Researcher: What surface does the binder cover on this target, the ATP synthase delta subunit from an unclassified gammaproteobacterium?

Modeller: A mostly helical patch, with exposed hydrophobic side chains bordered by charged ones. The binder meets it with its first and third helices. All structures and binding effects here are computed, and none is measured.

Researcher: The target sequence is: MAQATAARPYAKAAFSIAQKTNQLREWARFLETARDLIQIRSVQEAIKNPMIPKVQKLDLLIDLLGEMSEPQKNFLMLLALYRRLFLFSDIAPIFDAYYREAKQIAAVLAVSAYPLSVEQEAQLKNALQRKLDKKIELSLRVDASILGGVILTVGDRVLDGSLKRRLMELHQQLRGK

The starting binder is: MDKLLEKFARFIREIAKSSNASDPERFEKAAEEFEEKNPNDPDSKPFVKIFKRRAKAISEASS

The two are predicted to dock like this:
Amino acid sequence: MAQATAARPYAKAAFSIAQKTNQLREWARFLETARDLIQIRSVQEAIKNPMIPKVQKLDLLIDLLGEMSEPQKNFLMLLALYRRLFLFSDIAPIFDAYYREAKQIAAVLAVSAYPLSVEQEAQLKNALQRKLDKKIELSLRVDASILGGVILTVGDRVLDGSLKRRLMELHQQLRGK
Amino acid sequence: MDKLLEKFARFIREIAKSSNASDPERFEKAAEEFEEKNPNDPDSKPFVKIFKRRAKAISEASS
């Protein structure tokens, strides 16, 4: 727990760099690999061993992590310099939280009694994007047993009533055509 | 330094030098051979996992 507090500045710095360089996916992979690596018993023992020179420890990690961008290599070297390599255990999940928020993608499942046309799909997607102010990954399912329109689920929750009502109004207009 | 860790680091280094360094199938096959040669070491599977992640990243970059 104390390690998570110390890790947040590093995760925020990494996220800022990754966002500015449009390399969020590459940074997420780098941090996940580093976390997994420092959790391996023999790697932990090597890092903790005072008989192993710091340069040799760093070279080992560079070999195991593989190809890195210059900022990623500098990030690794900074943690090694301050003897905070084990913070990768907390840095990675904090970065992932920032990463998910930054994607601004809402997964929406729409269940309707009848198949939607391509135009109806586009209208629904645009309406959801305007209401949620996020990019929409829309999944469609037909269930003839439902009565009255379209059931929308955002993630694992049913959509709030104000959006549901407005989309019901749109659905009713489409049926009138 | 742990002997398996040294073997894995050398193994990765040798593959990175090969003419097939960008071939994900080569990496997958190499990971399987490493695990087969070191079945009793508890670190063998974690090392192979990291190696396979590199293979997947290479495959995604080439597609």

Each round alters the parent sequence, meaning the best design so far. The first makes the binder replacements D41->R and D43->E. What do the old residues touch?

Modeller: D41, in a loop, has no lasting target contact. D43, on helix 3, rests against target I40 and hydrogen-bonds to target S42, including its backbone. With both replaced, predicted binding is much weaker, and no reliable pose emerges. Glutamate keeps the charge, but its extra carbon may misplace the hydrogen bonds. The new arginine could also be responsible.

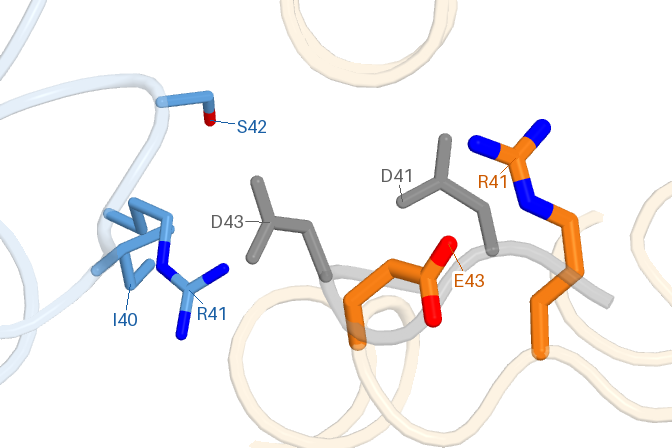
Binder D43->E and D41->R near target I40, R41 and S42, with old side chains gray, new ones orange and target residues blue. The close-ups each come from a single predicted structure, whose polar contacts are dashed; a bond that most other predictions lack is treated as absent in the text.

Researcher: What about L5->E with I12->A?

Modeller: Both are on helix 1, where L5 lies against target S42, V43 and L60, and I12 against target L64. Computed binding goes down sharply, leaving the binder's placement uncertain. A charge among hydrophobic groups is probably costly, and alanine may be too short to reach L64.

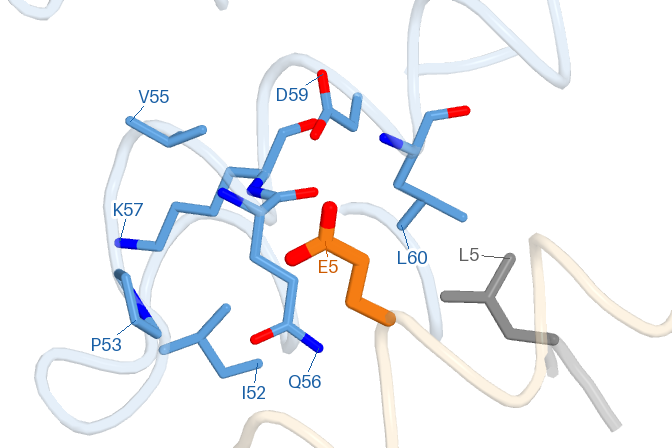
L5->E overlaid on the parent pose, with target I52, Q56 and L60.

Researcher: And L5->G with R54->G?

Modeller: L5 has those same contacts, while R54 hydrogen-bonds to the backbone of target D63. The pair is predicted to destabilize the complex greatly, with no dependable pose. Glycine removes both side chains and tends to loosen helices, so the fold may suffer along with the interface.

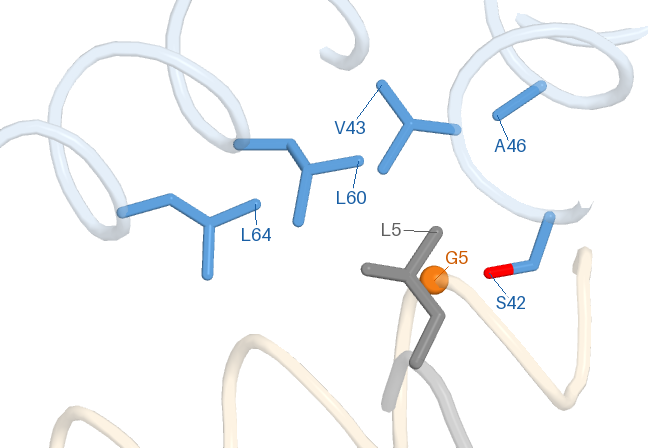
L5->G overlaid on the parent pose, with target S42, V43, L60 and L64.

Researcher: What happens with R13->E and E60->Q?

Modeller: Binder R13 lies against target D63 and forms a salt bridge with it. Binder E60 bridges to target R25 and R29. The modelled interaction gets far weaker, and the new contacts cannot be trusted. Plausibly, E13 repels D63, while neutral glutamine gives up the attraction to the arginines.

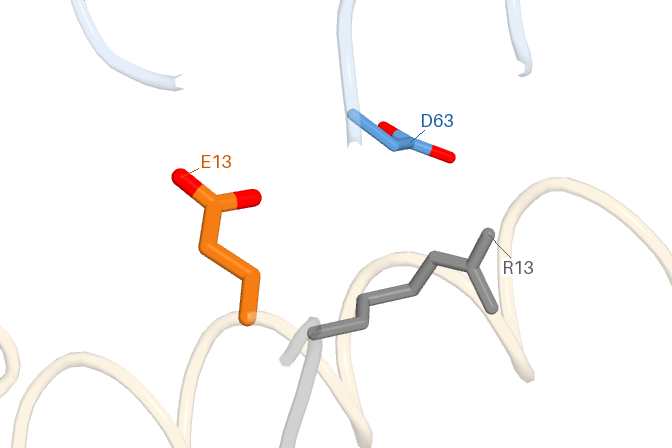
R13->E overlaid on the parent pose, with target D63.

Researcher: How do I12->M and S59->K fare?

Modeller: I12 sits against target L64, and S59 makes no regular contact. Predicted binding is much stronger, and this becomes the parent sequence. M12 only grazes target residues D63 to G66, and K59 has no regular contact either. Elsewhere, binder L5 gains target L64, binder R54 hydrogen-bonds to the backbone of target L65, and binder D2 is no longer close to the like-charged target E45. Binder F47 and R53 stop packing against target V43 and T33, respectively. Flexible methionine may let the helices settle differently, but the contacts do not fully explain the gain, and neither replacement can be credited alone.

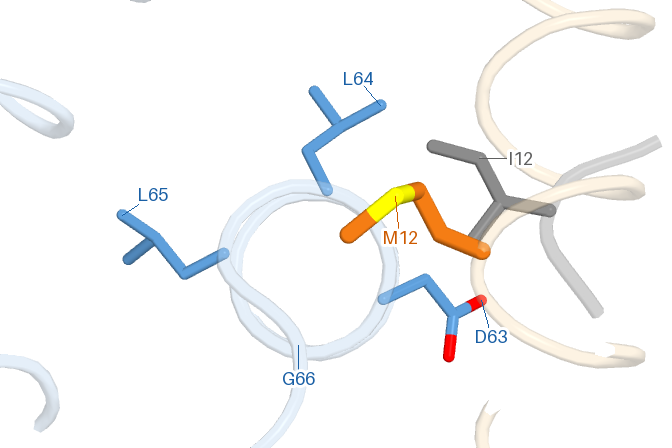
I12->M beside target D63, L64, L65 and G66.

Researcher: What do D41->S and I50->H do to that parent?

Modeller: Binder D41 now brushes target R41, and I50, on helix 3, nestles against target D36 and L37. Computed binding drops steeply, with no credible pose. A polar histidine ring may suit L37 poorly, and serine removes a negative charge near the target arginine.

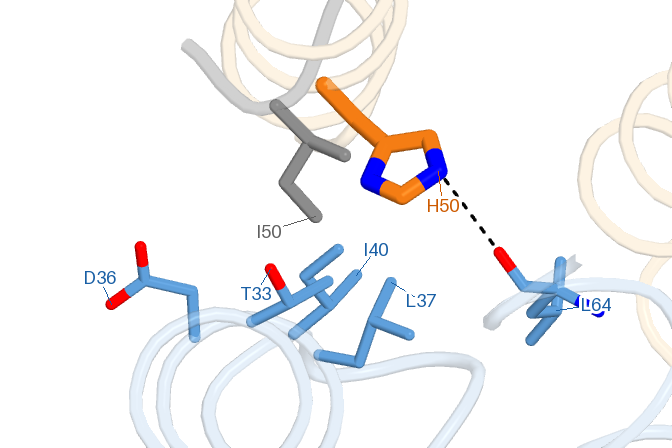
I50->H among target T33, D36, L37 and I40.

Researcher: And P46->K with I58->L?

Modeller: Binder P46 rests on target I40, while I58 has no persistent target contact. The modelled interaction gets weaker, so the parent stays. K46 touches target Q39 as well as I40, and L58 still makes no steady contact. The contacts alone do not explain the loss, though proline's rigidity near the start of helix 3 may be useful.

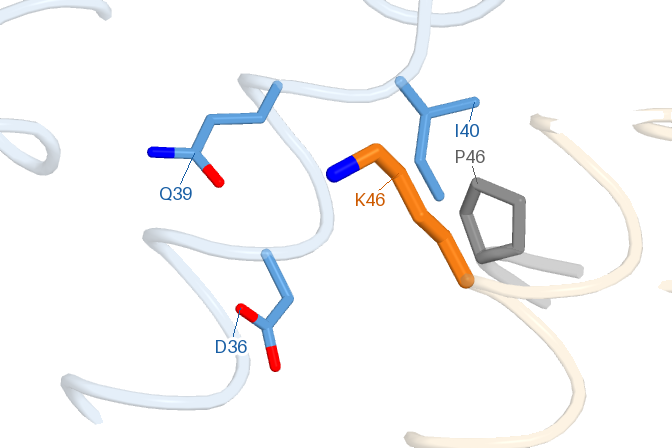
P46->K beside target D36, Q39 and I40.

Researcher: What about R13->V and R53->E?

Modeller: R13 pairs with target D63. Binder R53 lies along target E32, forms salt bridges with E32 and D36, and hydrogen-bonds to target T33. Predicted binding is far weaker, and the pose is unresolved. Valine cannot make a salt bridge, and E53 would face two acids, so lost charge pairing is a likely cause.

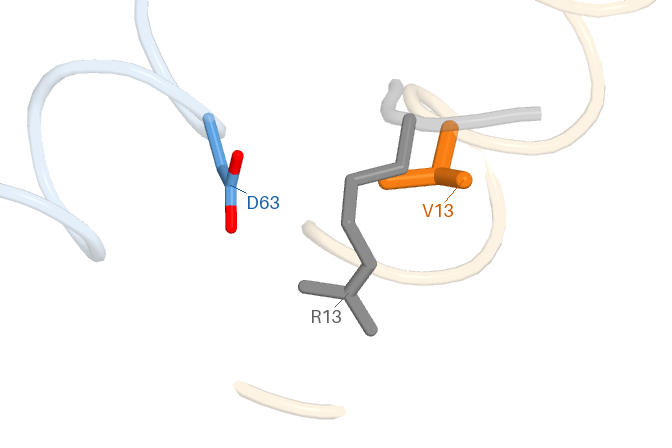
R13->V overlaid on the parent pose, with target D63.

Researcher: How does the combination of D43->S, I50->L and E60->G behave?

Modeller: In this parent, binder D43 touches target I40 and R41, forms a salt bridge with R41 and hydrogen-bonds to target S42. I50 meets target D36 and L37, and E60 pairs with target R29. The trio is predicted to destabilize the complex severely, without a trustworthy pose. Losing two acids that face arginines may be enough, so this says little about leucine itself.

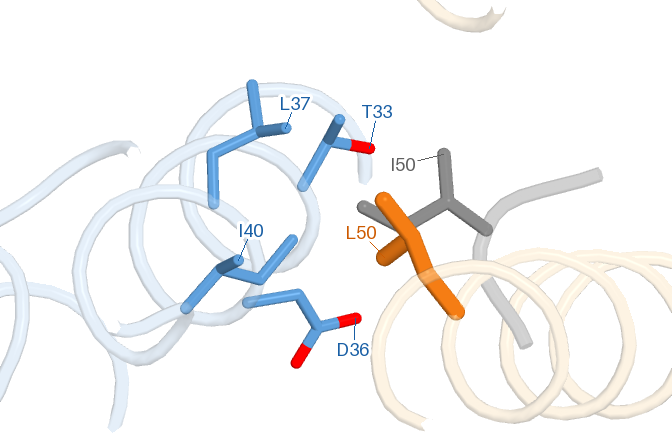
I50->L among target T33, D36, L37 and I40.

Researcher: And L5->K with D43->T?

Modeller: L5 now lies against target S42, V43 and L64, and D43 holds the target's I40 to S42 stretch. Computed binding goes down a long way, with no clear placement. Lysine would bring charge to a hydrophobic spot, and threonine probably cannot reproduce the carboxylate's interactions.

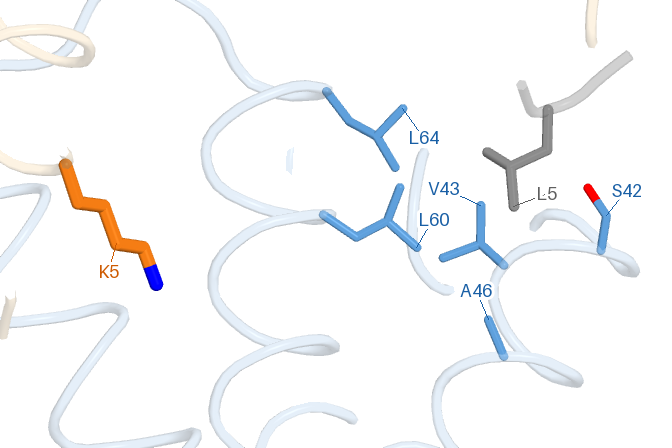
L5->K overlaid on the parent pose, with target S42, V43, L60 and L64.

Researcher: What follows from F8->L and D43->G?

Modeller: Binder F8 leans on target L64, and D43 bonds to target R41 and S42. The modelled interaction gets much weaker, and no pose is convincing. Glycine has no side chain for those bonds, and leucine may cover L64 less fully than the aromatic ring.

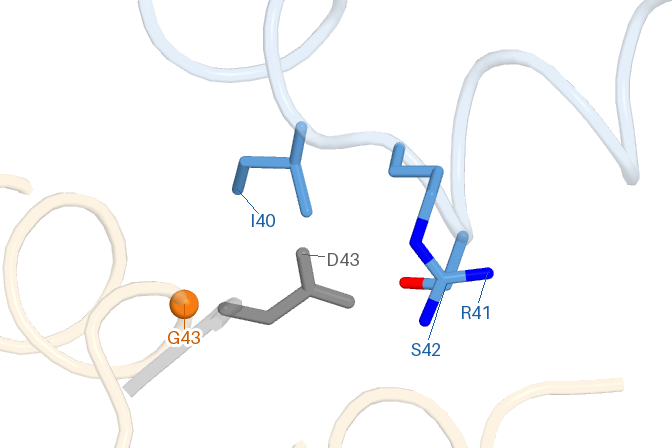
D43->G beside target I40, R41 and S42.

Researcher: What about M12->K, P42->Y and D43->Q?

Modeller: M12 skims target D63 to G66, the binder's loop residue P42 skims target R41, and D43 bonds to target R41 and S42. Predicted binding is much weaker, with the arrangement left uncertain. Lysine resembles methionine in length, but its charge may sit badly by target L64. Glutamine lacks aspartate's charge, and tyrosine could disturb the loop.

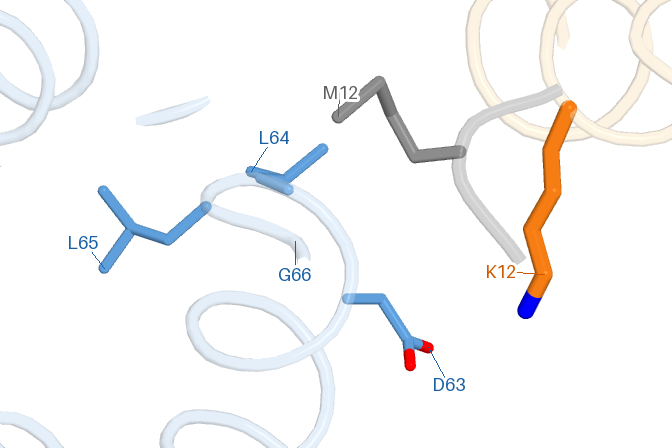
M12->K overlaid on the parent pose, with target D63, L64, L65 and G66.

Researcher: How about L5->I, F8->W and F47->V?

Modeller: L5 contacts target S42, V43 and L64, F8 shares L64, and binder F47 rests on target I40. Computed binding falls heavily, and no reliable pose remains. All three stay hydrophobic, which suggests that shape matters: isoleucine branches earlier, tryptophan is bulkier and valine is smaller.

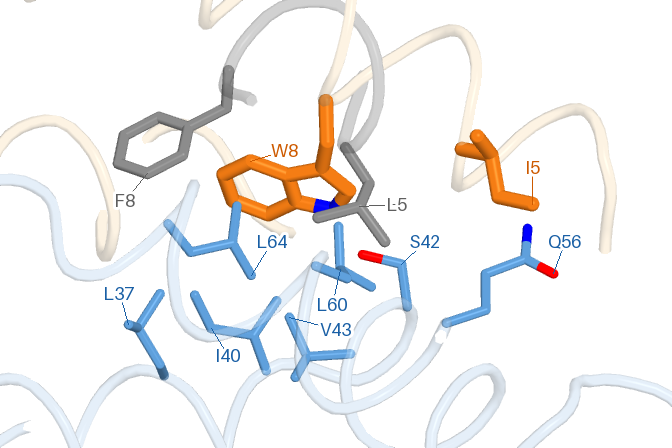
L5->I and F8->W overlaid on the parent pose, with target I40, V43, L60 and L64.

Researcher: And I50->R with A57->V?

Modeller: I50 sits against target D36 and L37, and binder A57 against target R29. Together the replacements are predicted to destabilize the complex greatly, leaving no dependable contacts. Arginine might pair with D36, but probably fits poorly against L37. Valine is also less favorable in a helix than alanine.

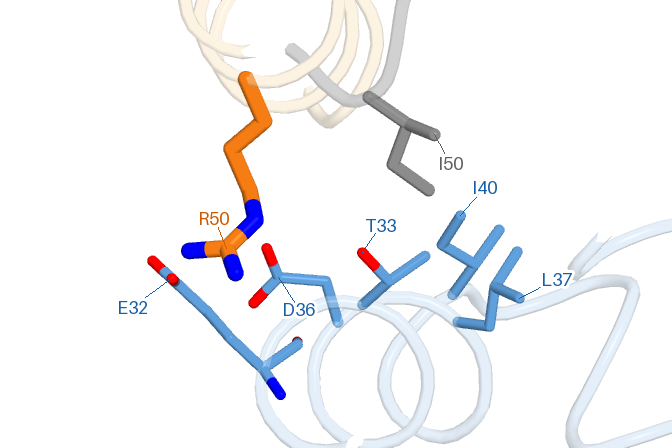
I50->R overlaid on the parent pose, with target T33, D36, L37 and I40.

Researcher: What do P42->S and R53->Q do?

Modeller: P42 lightly touches target R41, while R53 bridges to target E32 and D36 and hydrogen-bonds to target T33. Predicted binding is weaker. Binder S42 keeps the light contact, but Q53 only brushes the two acids, and binder I50 loses its packing against D36. The missing salt bridges are the likeliest reason, though the loop change could contribute.

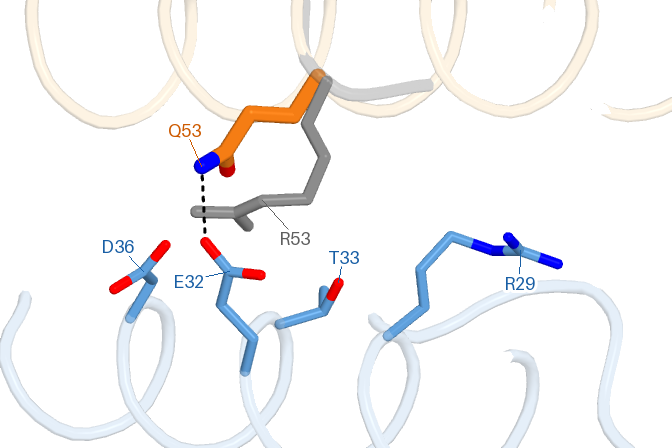
R53->Q near target R29, E32, T33 and D36.

Researcher: What about L5->F with P42->W?

Modeller: L5 fits against target S42, V43 and L64, and P42 is just within reach of target R41. The modelled interaction gets far weaker, with no settled pose. Phenylalanine may crowd the space leucine fills, or tryptophan may reshape the loop leading to binder D43.

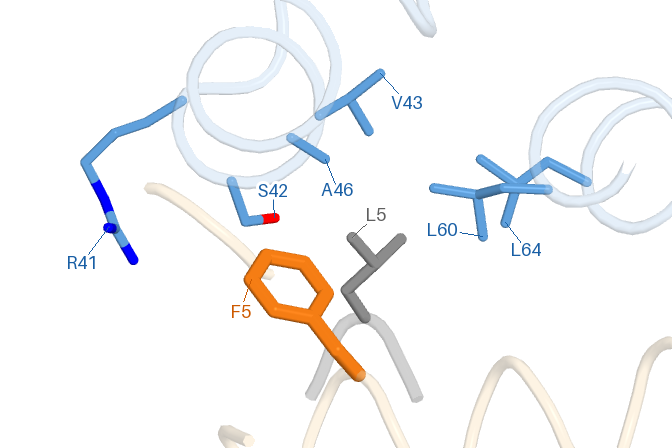
L5->F overlaid on the parent pose, with target S42, V43, L60 and L64.

Researcher: And F51->L, A57->Y and I58->L?

Modeller: All are on helix 3. F51 and I58 have no consistent target contact, and A57 touches target R29. Computed binding goes up, making this the new parent sequence. Y57 keeps the R29 contact and adds a hydrogen bond to target E32. Neither leucine makes steady target contact, and binder K49 loses its salt bridge to target D36. Tyrosine plausibly helps by pairing a ring that lies against arginine with a hydroxyl that reaches the acid, but the leucines may contribute through the binder's own packing.

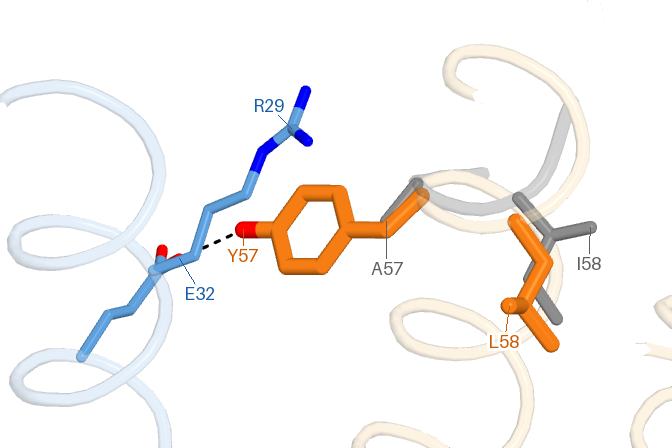
A57->Y and I58->L, with target R29 and E32.

Researcher: Which design is best overall?

Modeller: That one, with predicted binding far stronger than at the start and a confidently modelled interface. It carries I12->M, F51->L, A57->Y, I58->L and S59->K: MDKLLEKFARFMREIAKSSNASDPERFEKAAEEFEEKNPNDPDSKPFVKILKRRAKYLKEASS

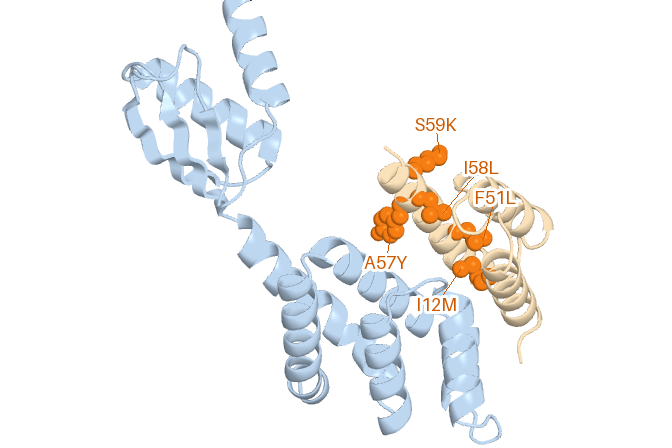
The whole final complex, with the target pale blue, the binder pale orange and side chains that differ from the start as orange spheres.

Researcher: So what does this target want from a binder?

Modeller: Every round combines replacements, so individual preferences are inferences. On helix 1, the predictions favor hydrophobic side chains at the target's V43, L60 and L64 patch: binder L5, F8 and M12, all of which touch L64 in the final design. Binder R13 supplies a positive partner for target D63.

On helix 3, they favor aspartate at 43 for hydrogen bonds to target S42, P46 and F47 against target I40, and I50 against target D36 and L37. Further along, they favor R53 between target E32 and D36, Y57 reaching target R29 and E32, and E60 paired with R29.

The predictions argue against putting charges at binder positions 5, 12 and 50, removing or reversing the charges at 13, 53 and 60, and placing glycine at helical contacts. Even similar side chains call for caution at 5 and 43, where every variant tried has much weaker predicted binding.